The target was the bacterial RNA polymerase subunit sigma-70.

Target sequence: MSKPRPLQLVKPAPLSDAPDPGSGAARSLLVKAAQRGDVRAFAELVDAYYARCLRFAMHMLANRGDAEEAVQDTFVRVYRALPGYEERESFEPWLFRILANRCRSAGARERRRSEFVEFGEVPERVTGHRHDETFAWREEISRALLALPAEQREAFLMRHVEDLTYDDMAIATGAGISALKMRVKRACDALKIRLTEDRGARRD

Starting nanobody, numbered sequentially along the chain: QLQLVESGGGLVQAGGSMRLSCAASRNIDDYFMGWHRQAPGKQRELVAKILDDRTGYADSVKGRFTISRDNTKNTVYLQMNSLKVEDTAVYYCAALNFYTLEIYWGQGTQVTVSS

Predicted complex (target, then binder):
Amino acid sequence: MSKPRPLQLVKPAPLSDAPDPGSGAARSLLVKAAQRGDVRAFAELVDAYYARCLRFAMHMLANRGDAEEAVQDTFVRVYRALPGYEERESFEPWLFRILANRCRSAGARERRRSEFVEFGEVPERVTGHRHDETFAWREEISRALLALPAEQREAFLMRHVEDLTYDDMAIATGAGISALKMRVKRACDALKIRLTEDRGARRD
Amino acid sequence: QLQLVESGGGLVQAGGSMRLSCAASRNIDDYFMGWHRQAPGKQRELVAKILDDRTGYADSVKGRFTISRDNTKNTVYLQMNSLKVEDTAVYYCAALNFYTLEIYWGQGTQVTVSS
Repeated sequence: MSKPRPLQLVKPAPLSDAPDPGSGAARSLLVKAAQRGDVRAFAELVDAYYARCLRFAMHMLANRGDAEEAVQDTFVRVYRALPGYEERESFEPWLFRILANRCRSAGARERRRSEFVEFGEVPERVTGHRHDETFAWREEISRALLALPAEQREAFLMRHVEDLTYDDMAIATGAGISALKMRVKRACDALKIRLTEDRGARRD
Repeated sequence: QLQLVESGGGLVQAGGSMRLSCAASRNIDDYFMGWHRQAPGKQRELVAKILDDRTGYADSVKGRFTISRDNTKNTVYLQMNSLKVEDTAVYYCAALNFYTLEIYWGQGTQVTVSS
């Protein structure tokens, strides 16, 4: 082993499918152009963030259609609010504030809907590929995330999947940094337990 | 990014034993590691999983299979004892980055248990 392993274990960097427009200065210029009504600049912002927003919504919500709707609604709201937004290199947490609010509203609707159908495995049986490989670990992850309180799920995803700093998360959520750290810790502890449980046991 | 390569599969008599290995292309300290299998005509199912010291097993393999890992070698093992014909399947190593929630799969290795 010729290279020492860094102790920090810094968590592996999250992967994002969305193109990064480069430095924060390039992002700020794009935001400011979109604020002035440059439709192409706004389309570039959508292209840069759409995949990350959808990934977040897909982890917050049980149904892909609901996640796609929440993301579309998010960008409609961003478009309408952008002229009044004051750019201070905080566009990303501002975007995630709007997105998180849309996901909470969509989650409340999903829970009301599932109360009328049946608990548990409903999403596995909805699509045309009901019995293929989609049930593997991805389904376990989705179930474990959905079992968390929404605030803990949101905090985990913002910190670890989307790599927002705690300062950014305070902007996005309005919560204090100590509370956010506790939410992330509780989410991690609960996920470790749920993802190590045996699947064959009866539910109770 | 992360690549997983399984080895150790093959043909074995019922009642026999076999050990599968999964070599990872980089450090796996922060990964939740697991073995899945897919028998002909069946859906892929989780067989065994490991995170830190915690392990979990499907009911069909409890007491016969043992998952372990050696982080210094970036390798995960599946020791399979008392093999049954119904254990015949392609076995896939999988890695879940616990923090980013990304899943990586190996190409699979065939295990065939003859009666």

Every structure and outcome here was predicted by a model, and none was measured in the laboratory.

The first variant carried D52N and Y57H in CDR2 and ranked about level with the starting design, which remained the current lead. Binder Asp52 had only grazed target Lys192, and Asn52 had no steady partner. Histidine at 57, like the tyrosine before it, just reached target Asp198. The pose shifted, but neither original side chain appeared to contribute much.

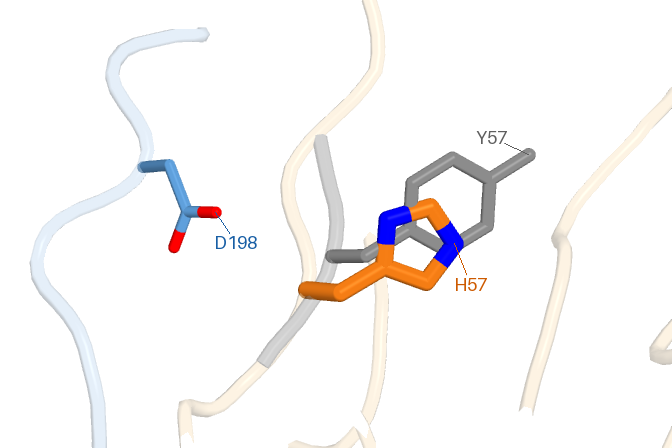
Y57H beside target Asp198, with the old side chain in gray, the new one in orange and the target in blue. Throughout, dashed lines are the polar contacts of just the one model drawn; the text follows the consensus of the predictions, so the two can differ.

F98E, T100V and L101T, all in CDR3, ranked far lower. In the current lead, Phe98 lay against target Cys188, Leu191, Lys192 and Leu195, and Leu101 sat among target His59, Ile141, Phe156 and Val161, while binder Thr100 was peripheral. The variant could not be placed reliably on the target. Offering a charge and a small polar group to these largely hydrophobic patches probably removed important anchors.

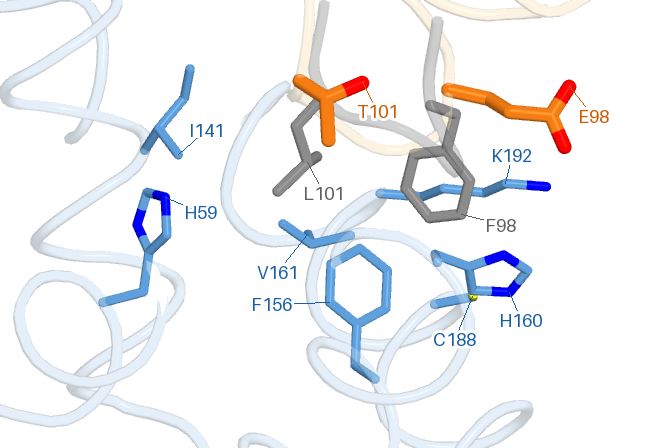
L101T and F98E with target His59, Ile141, Phe156, His160, Val161, Cys188 and Lys192.

Pairing F98L with I103Q was predicted to weaken binding greatly, and no dependable complex emerged. Leucine kept binder position 98 hydrophobic, though smaller. Binder Ile103, also in CDR3, had rested on target Trp137, Arg138 and Ile141, where a polar amide would be a poor match for the ring and aliphatic surfaces. Either substitution could have caused the drop.

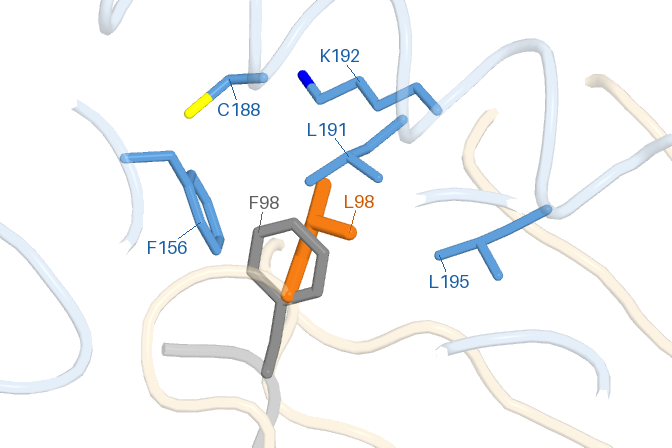
F98L with target Phe156, Cys188, Leu191, Lys192 and Leu195.

D29Q and F98M left the ranking essentially unchanged. Binder position 29, in CDR1, had no steady target contact before or after. In a shifted pose, Met98 retained only target Lys192 from the phenylalanine's partners. The contacts did not explain why that loss cost so little, though a long nonpolar side chain may have been an adequate substitute for the ring.

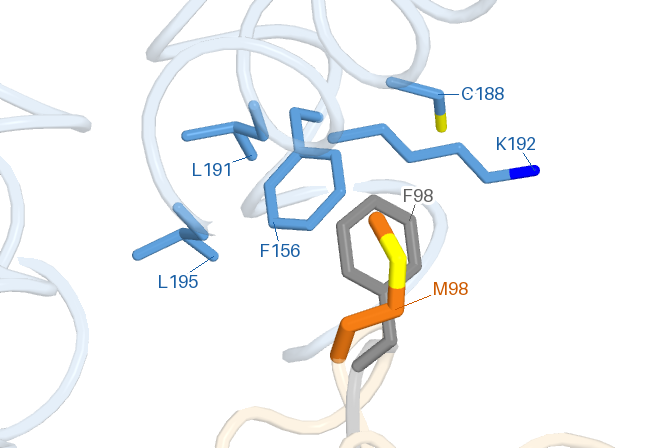
F98M with target Phe156, Cys188, Leu191, Lys192 and Leu195.

The variant with D29G and A95E ranked lower. Binder position 29 still made no steady contact, and in CDR3 Glu95 brushed target Trp137 as lightly as alanine had. The pose moved, but the contacts offered no clear cause. Glycine may have loosened CDR1, or the carboxylate may have been hard to accommodate near a hydrophobic surface.

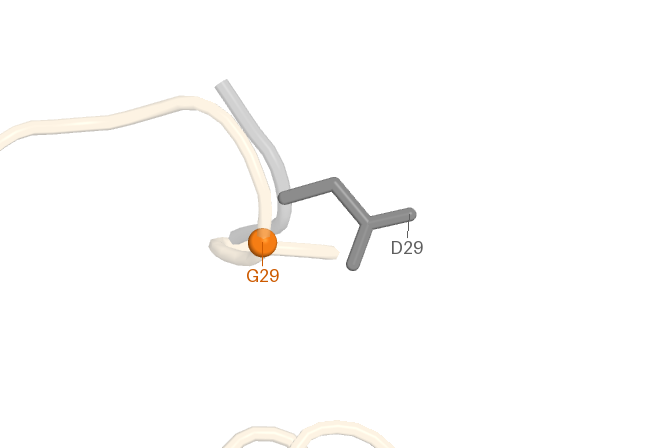
D29G, with the old binder overlaid on the new pose and no target residue near enough to draw.

Together, D30N, R54Q and Y99A ranked far below the current lead and left the binding mode uncertain. Binder Asp30 in CDR1 had only skimmed target Val10, whereas Arg54 in CDR2 had leaned on target Thr196 and Tyr99 in CDR3 on target His160. Removing the tyrosine ring from the histidine was a plausible cause, although no variant tested it alone.

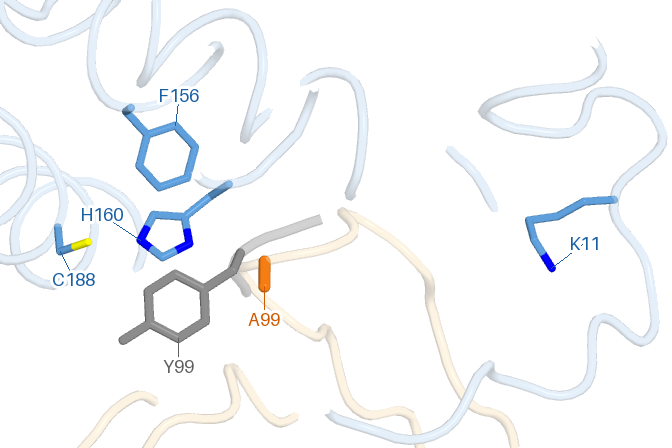
Y99A with target Lys11, Phe156, His160 and Cys188.

F32M, L51S and Y104L made no appreciable difference to predicted binding. In CDR1, Met32 kept the phenylalanine's contacts with target Trp137, Leu195 and Thr196. In CDR2, the shorter Ser51 held target Thr196 but lost Lys192, and binder position 104 stayed off the interface. As the pose shifted, framework Leu46 reached target Trp137, while binder Phe98 left target Cys188 and Leu191. Position 32 did not seem to need an aromatic ring.

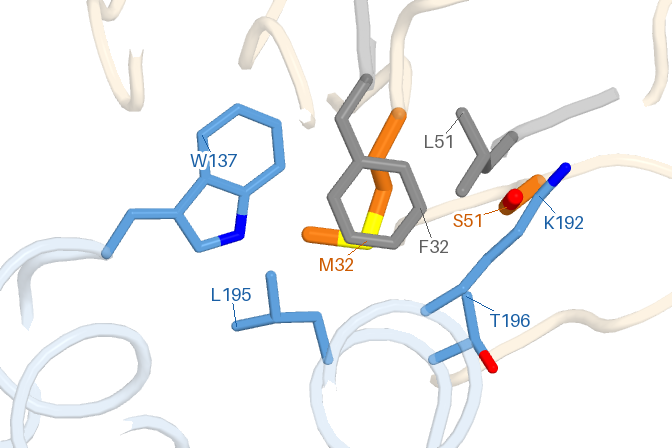
F32M and L51S with target Trp137, Lys192, Leu195 and Thr196.

Combining F32Y, R54L and L101F was predicted to weaken binding. Binder Tyr32 gained a hydrogen bond to the backbone of target Leu195 but lost Thr196. Leu54 added target Lys192 and Ile193, Phe101 added target Leu145, and binder Tyr99 reached target Phe156. These gains did not account for the lower rank. The pose shifted, so the bulkier side chains at 32 and 101 may have compromised the overall fit.

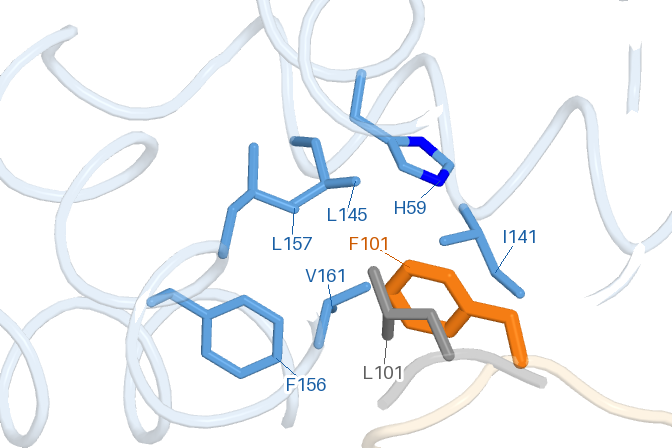
L101F with target His59, Ile141, Leu145, Phe156, Leu157 and Val161.

D29N, F32V and L96I ranked far higher, and this variant became the current lead. Binder Asn29 had no steady partner. Val32 kept target Trp137 and Leu195 but released Thr196, and Ile96 in CDR3 met target Trp137 and Ile141 just as leucine had. In the shifted pose, binder Gly56 formed a backbone-to-backbone hydrogen bond with target Thr196, and framework Leu46 and Trp105 reached target Trp137 and Glu133, respectively. A smaller residue at 32 may have let CDR2 settle against the target, but the substitutions were not tested singly.

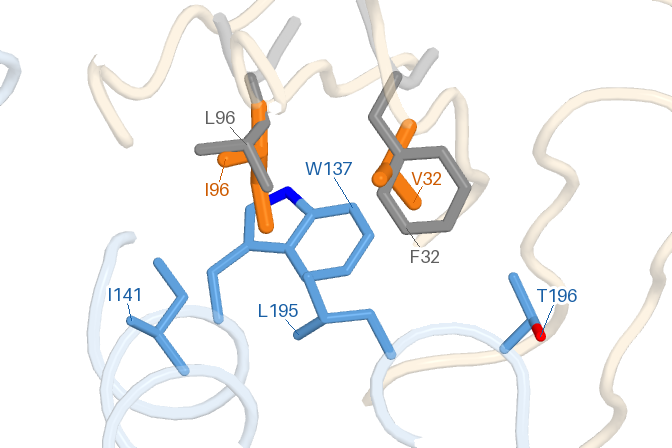
F32V and L96I with target Trp137, Ile141, Leu195 and Thr196.

On that new background, R54K, I96L and F98S ranked far lower, with no trustworthy placement on the target. Lysine preserved the charge at binder position 54, and leucine at 96 had been compatible with binding in the starting model. Suspicion therefore fell mainly on Ser98, which was too small and polar to cover the stretch of target helix from Cys188 to Leu195 as phenylalanine had.

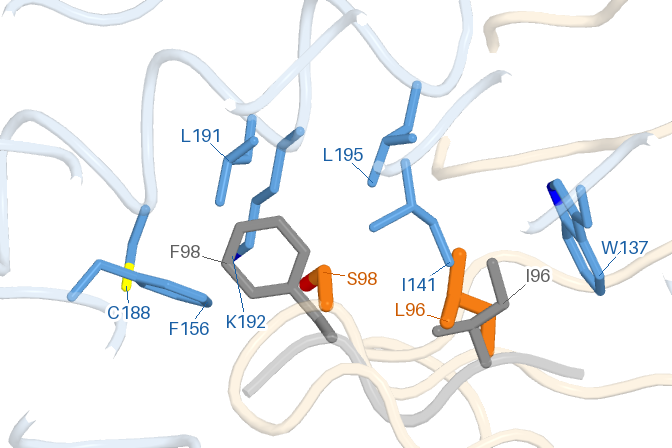
F98S and I96L with target Trp137, Ile141, Phe156, Cys188, Leu191, Lys192 and Leu195.

I96L with E102G ranked on a par with the current lead and was not kept. Binder Leu96 retained target Trp137 and Ile141, although Val32 lost its contact with target Leu195. Neither glutamate nor glycine at CDR3 position 102 engaged the target steadily. Unless the glycine compensated, isoleucine at 96 was unlikely to explain the earlier large gain by itself.

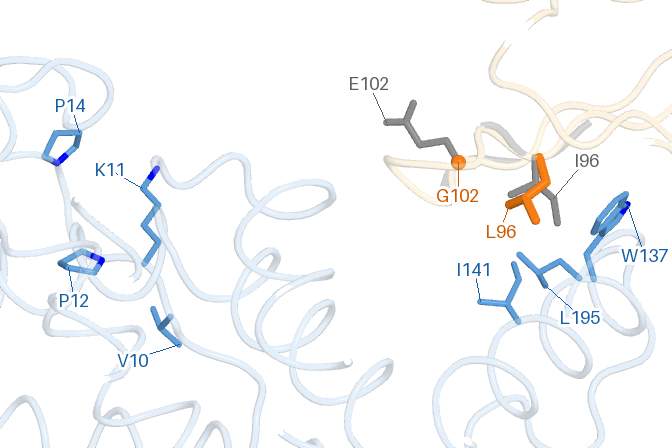
I96L and E102G with target Val10, Lys11, Pro12, Pro14, Trp137, Ile141 and Leu195.

The CDR3 substitutions N97E and T100S were predicted to strengthen binding, and both were carried forward in the current lead. Binder Glu97, like the asparagine, had no steady target partner, and Ser100 touched target His160 and Val161 as faintly as threonine had. Framework Trp105 lost its contact with target Glu133. The contacts left the improvement unexplained, though an effect on loop shape or charge was possible.

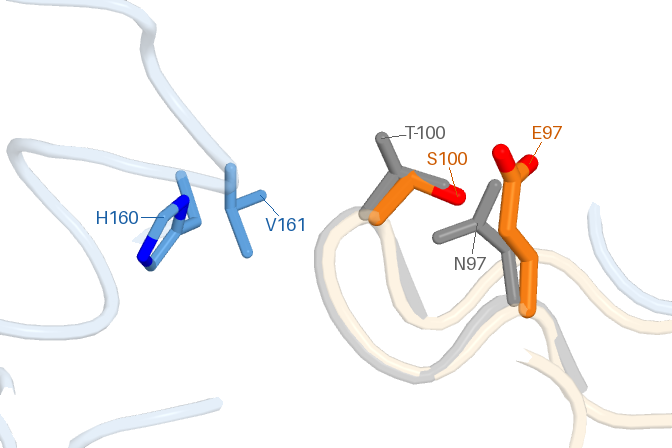
T100S and N97E with target His160 and Val161.

A variant bearing G56A, I96L and E102Q ranked lower. Binder Ala56 touched target Asp198 but lacked the glycine's backbone hydrogen bond to target Thr196. Leu96 picked up target Leu195 as binder Val32 lost it, Gln102 made no steady contact, and framework Leu46 came away from target Trp137 and Glu140. Even a methyl group at 56 may have obstructed the close approach of the two backbones, though the other substitutions could have contributed.

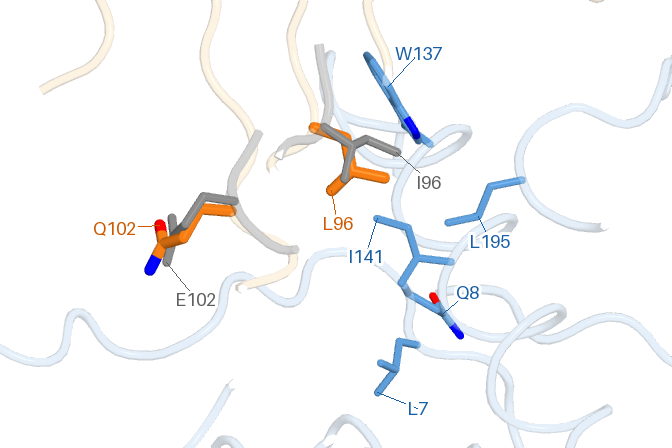
I96L and E102Q with target Leu7, Gln8, Trp137, Ile141 and Leu195.

With G34L and Y104K, predicted binding weakened sharply. Leu34 in CDR1 pressed on target Trp137, which glycine had scarcely reached, while binder Lys104 stayed clear of the target. The pose changed, bringing framework His36 against target Glu133 and into a hydrogen bond with Trp137, and pairing binder Asp52 with target Lys192. However, binder Lys49 lost its salt bridge to target Glu140 and its packing against Leu195, and binder Leu46 also left Glu140. The leucine probably filled space that the target tryptophan needed.

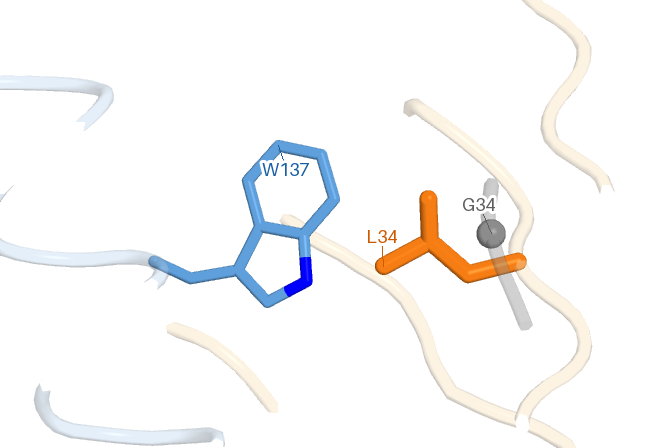
G34L with target Trp137.

R54N and I96L ranked below the current lead. Binder Arg54 had stretched across target Ile193 and Thr196, but the shorter asparagine reached only Thr196. Leu96 kept its partners and added target Leu195, while binder Lys49 lost contact with target Trp137. Because I96L had appeared in a neutral variant, the loss of arginine's reach was the likelier cause, although that earlier comparison used a different lead.

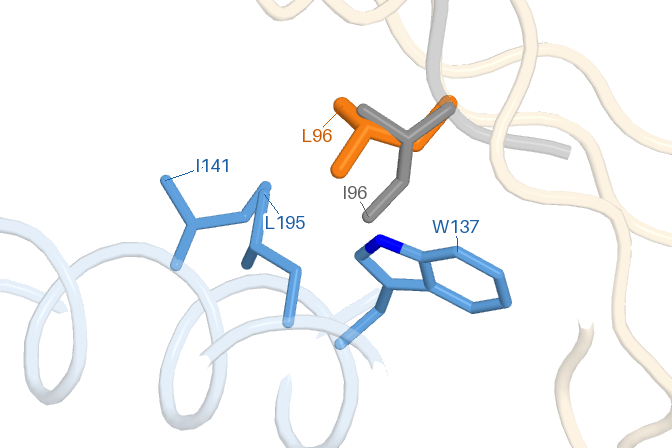
I96L with target Trp137, Ile141 and Leu195.

The CDR2 substitutions K49H, R54L and Y57R were predicted to weaken binding. Binder His49 hydrogen-bonded to the target backbone at Leu195, Thr196 and Glu197, but lacked lysine's salt bridge to target Glu140 and its packing against Trp137 and Leu195. Leu54 traded target Ile193 for Lys192, and Arg57 preserved the backbone hydrogen bonds to target Asp198 and Arg199. Elsewhere the binder gained contacts with target Arg199 and Leu145, while framework Leu46 left target Glu140 and Trp105 left target Trp137. Histidine, shorter and mostly uncharged, probably could not replace the lysine, although R54L had also appeared in another lower-ranked variant.

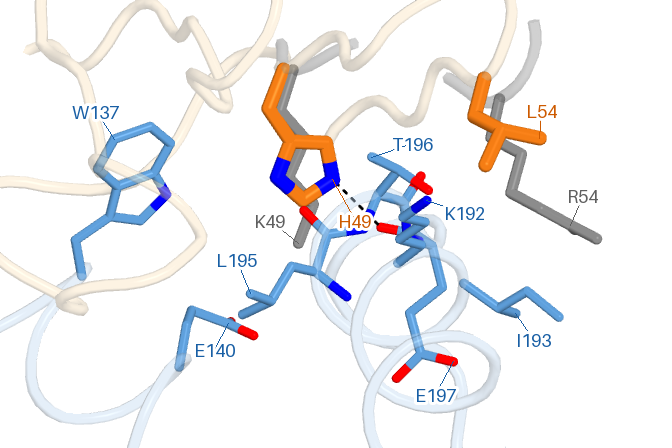
K49H and R54L with target Trp137, Glu140, Lys192, Ile193, Leu195, Thr196 and Glu197.

The best design overall carried D29N, F32V, L96I, N97E and T100S. It ranked far higher than the start, and its interface was predicted with confidence.

Final sequence: QLQLVESGGGLVQAGGSMRLSCAASRNINDYVMGWHRQAPGKQRELVAKILDDRTGYADSVKGRFTISRDNTKNTVYLQMNSLKVEDTAVYYCAAIEFYSLEIYWGQGTQVTVSS

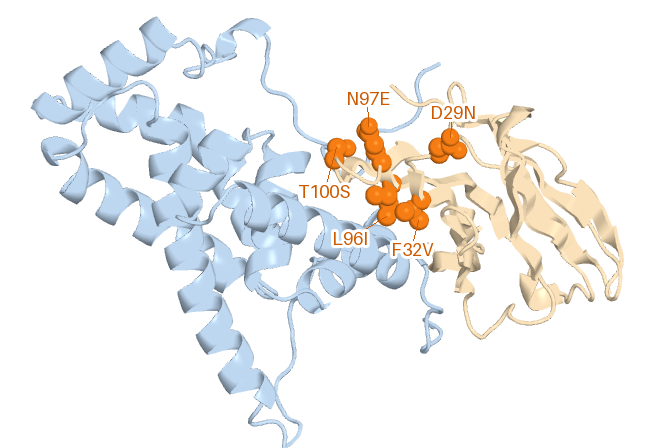
The final complex, with the target in pale blue, the binder in pale orange and the side chains that differ from the start as orange spheres.

The predictions favored hydrophobic cover for the target's helices. Binder Ile96 and Ile103 met target Trp137 and Ile141, with binder His36, Leu46, Ala94 and Trp105 also surrounding the tryptophan. Phe98 covered target Cys188, Leu191, Lys192 and Leu195, Tyr99 set its ring against target His160, and Leu101 filled the patch around target Phe156 and Val161. In CDR2, the preferred arrangement had a long, positive Lys49 for target Glu140, a long Arg54 across target Ile193 and Thr196, and backbone hydrogen bonds from Gly56 and position 57 to target Thr196, Asp198 and Arg199.

The predictions also favored leaving room near target Trp137, with a compact valine at binder position 32 and glycine at 34. They disfavored variants with polar replacements at 98, 101 or 103, alanine at 99, added bulk at 34 or 56, or a broken Lys49 salt bridge. Each of these preferences was inferred from combined substitutions, and extra contacts alone did not ensure a higher rank.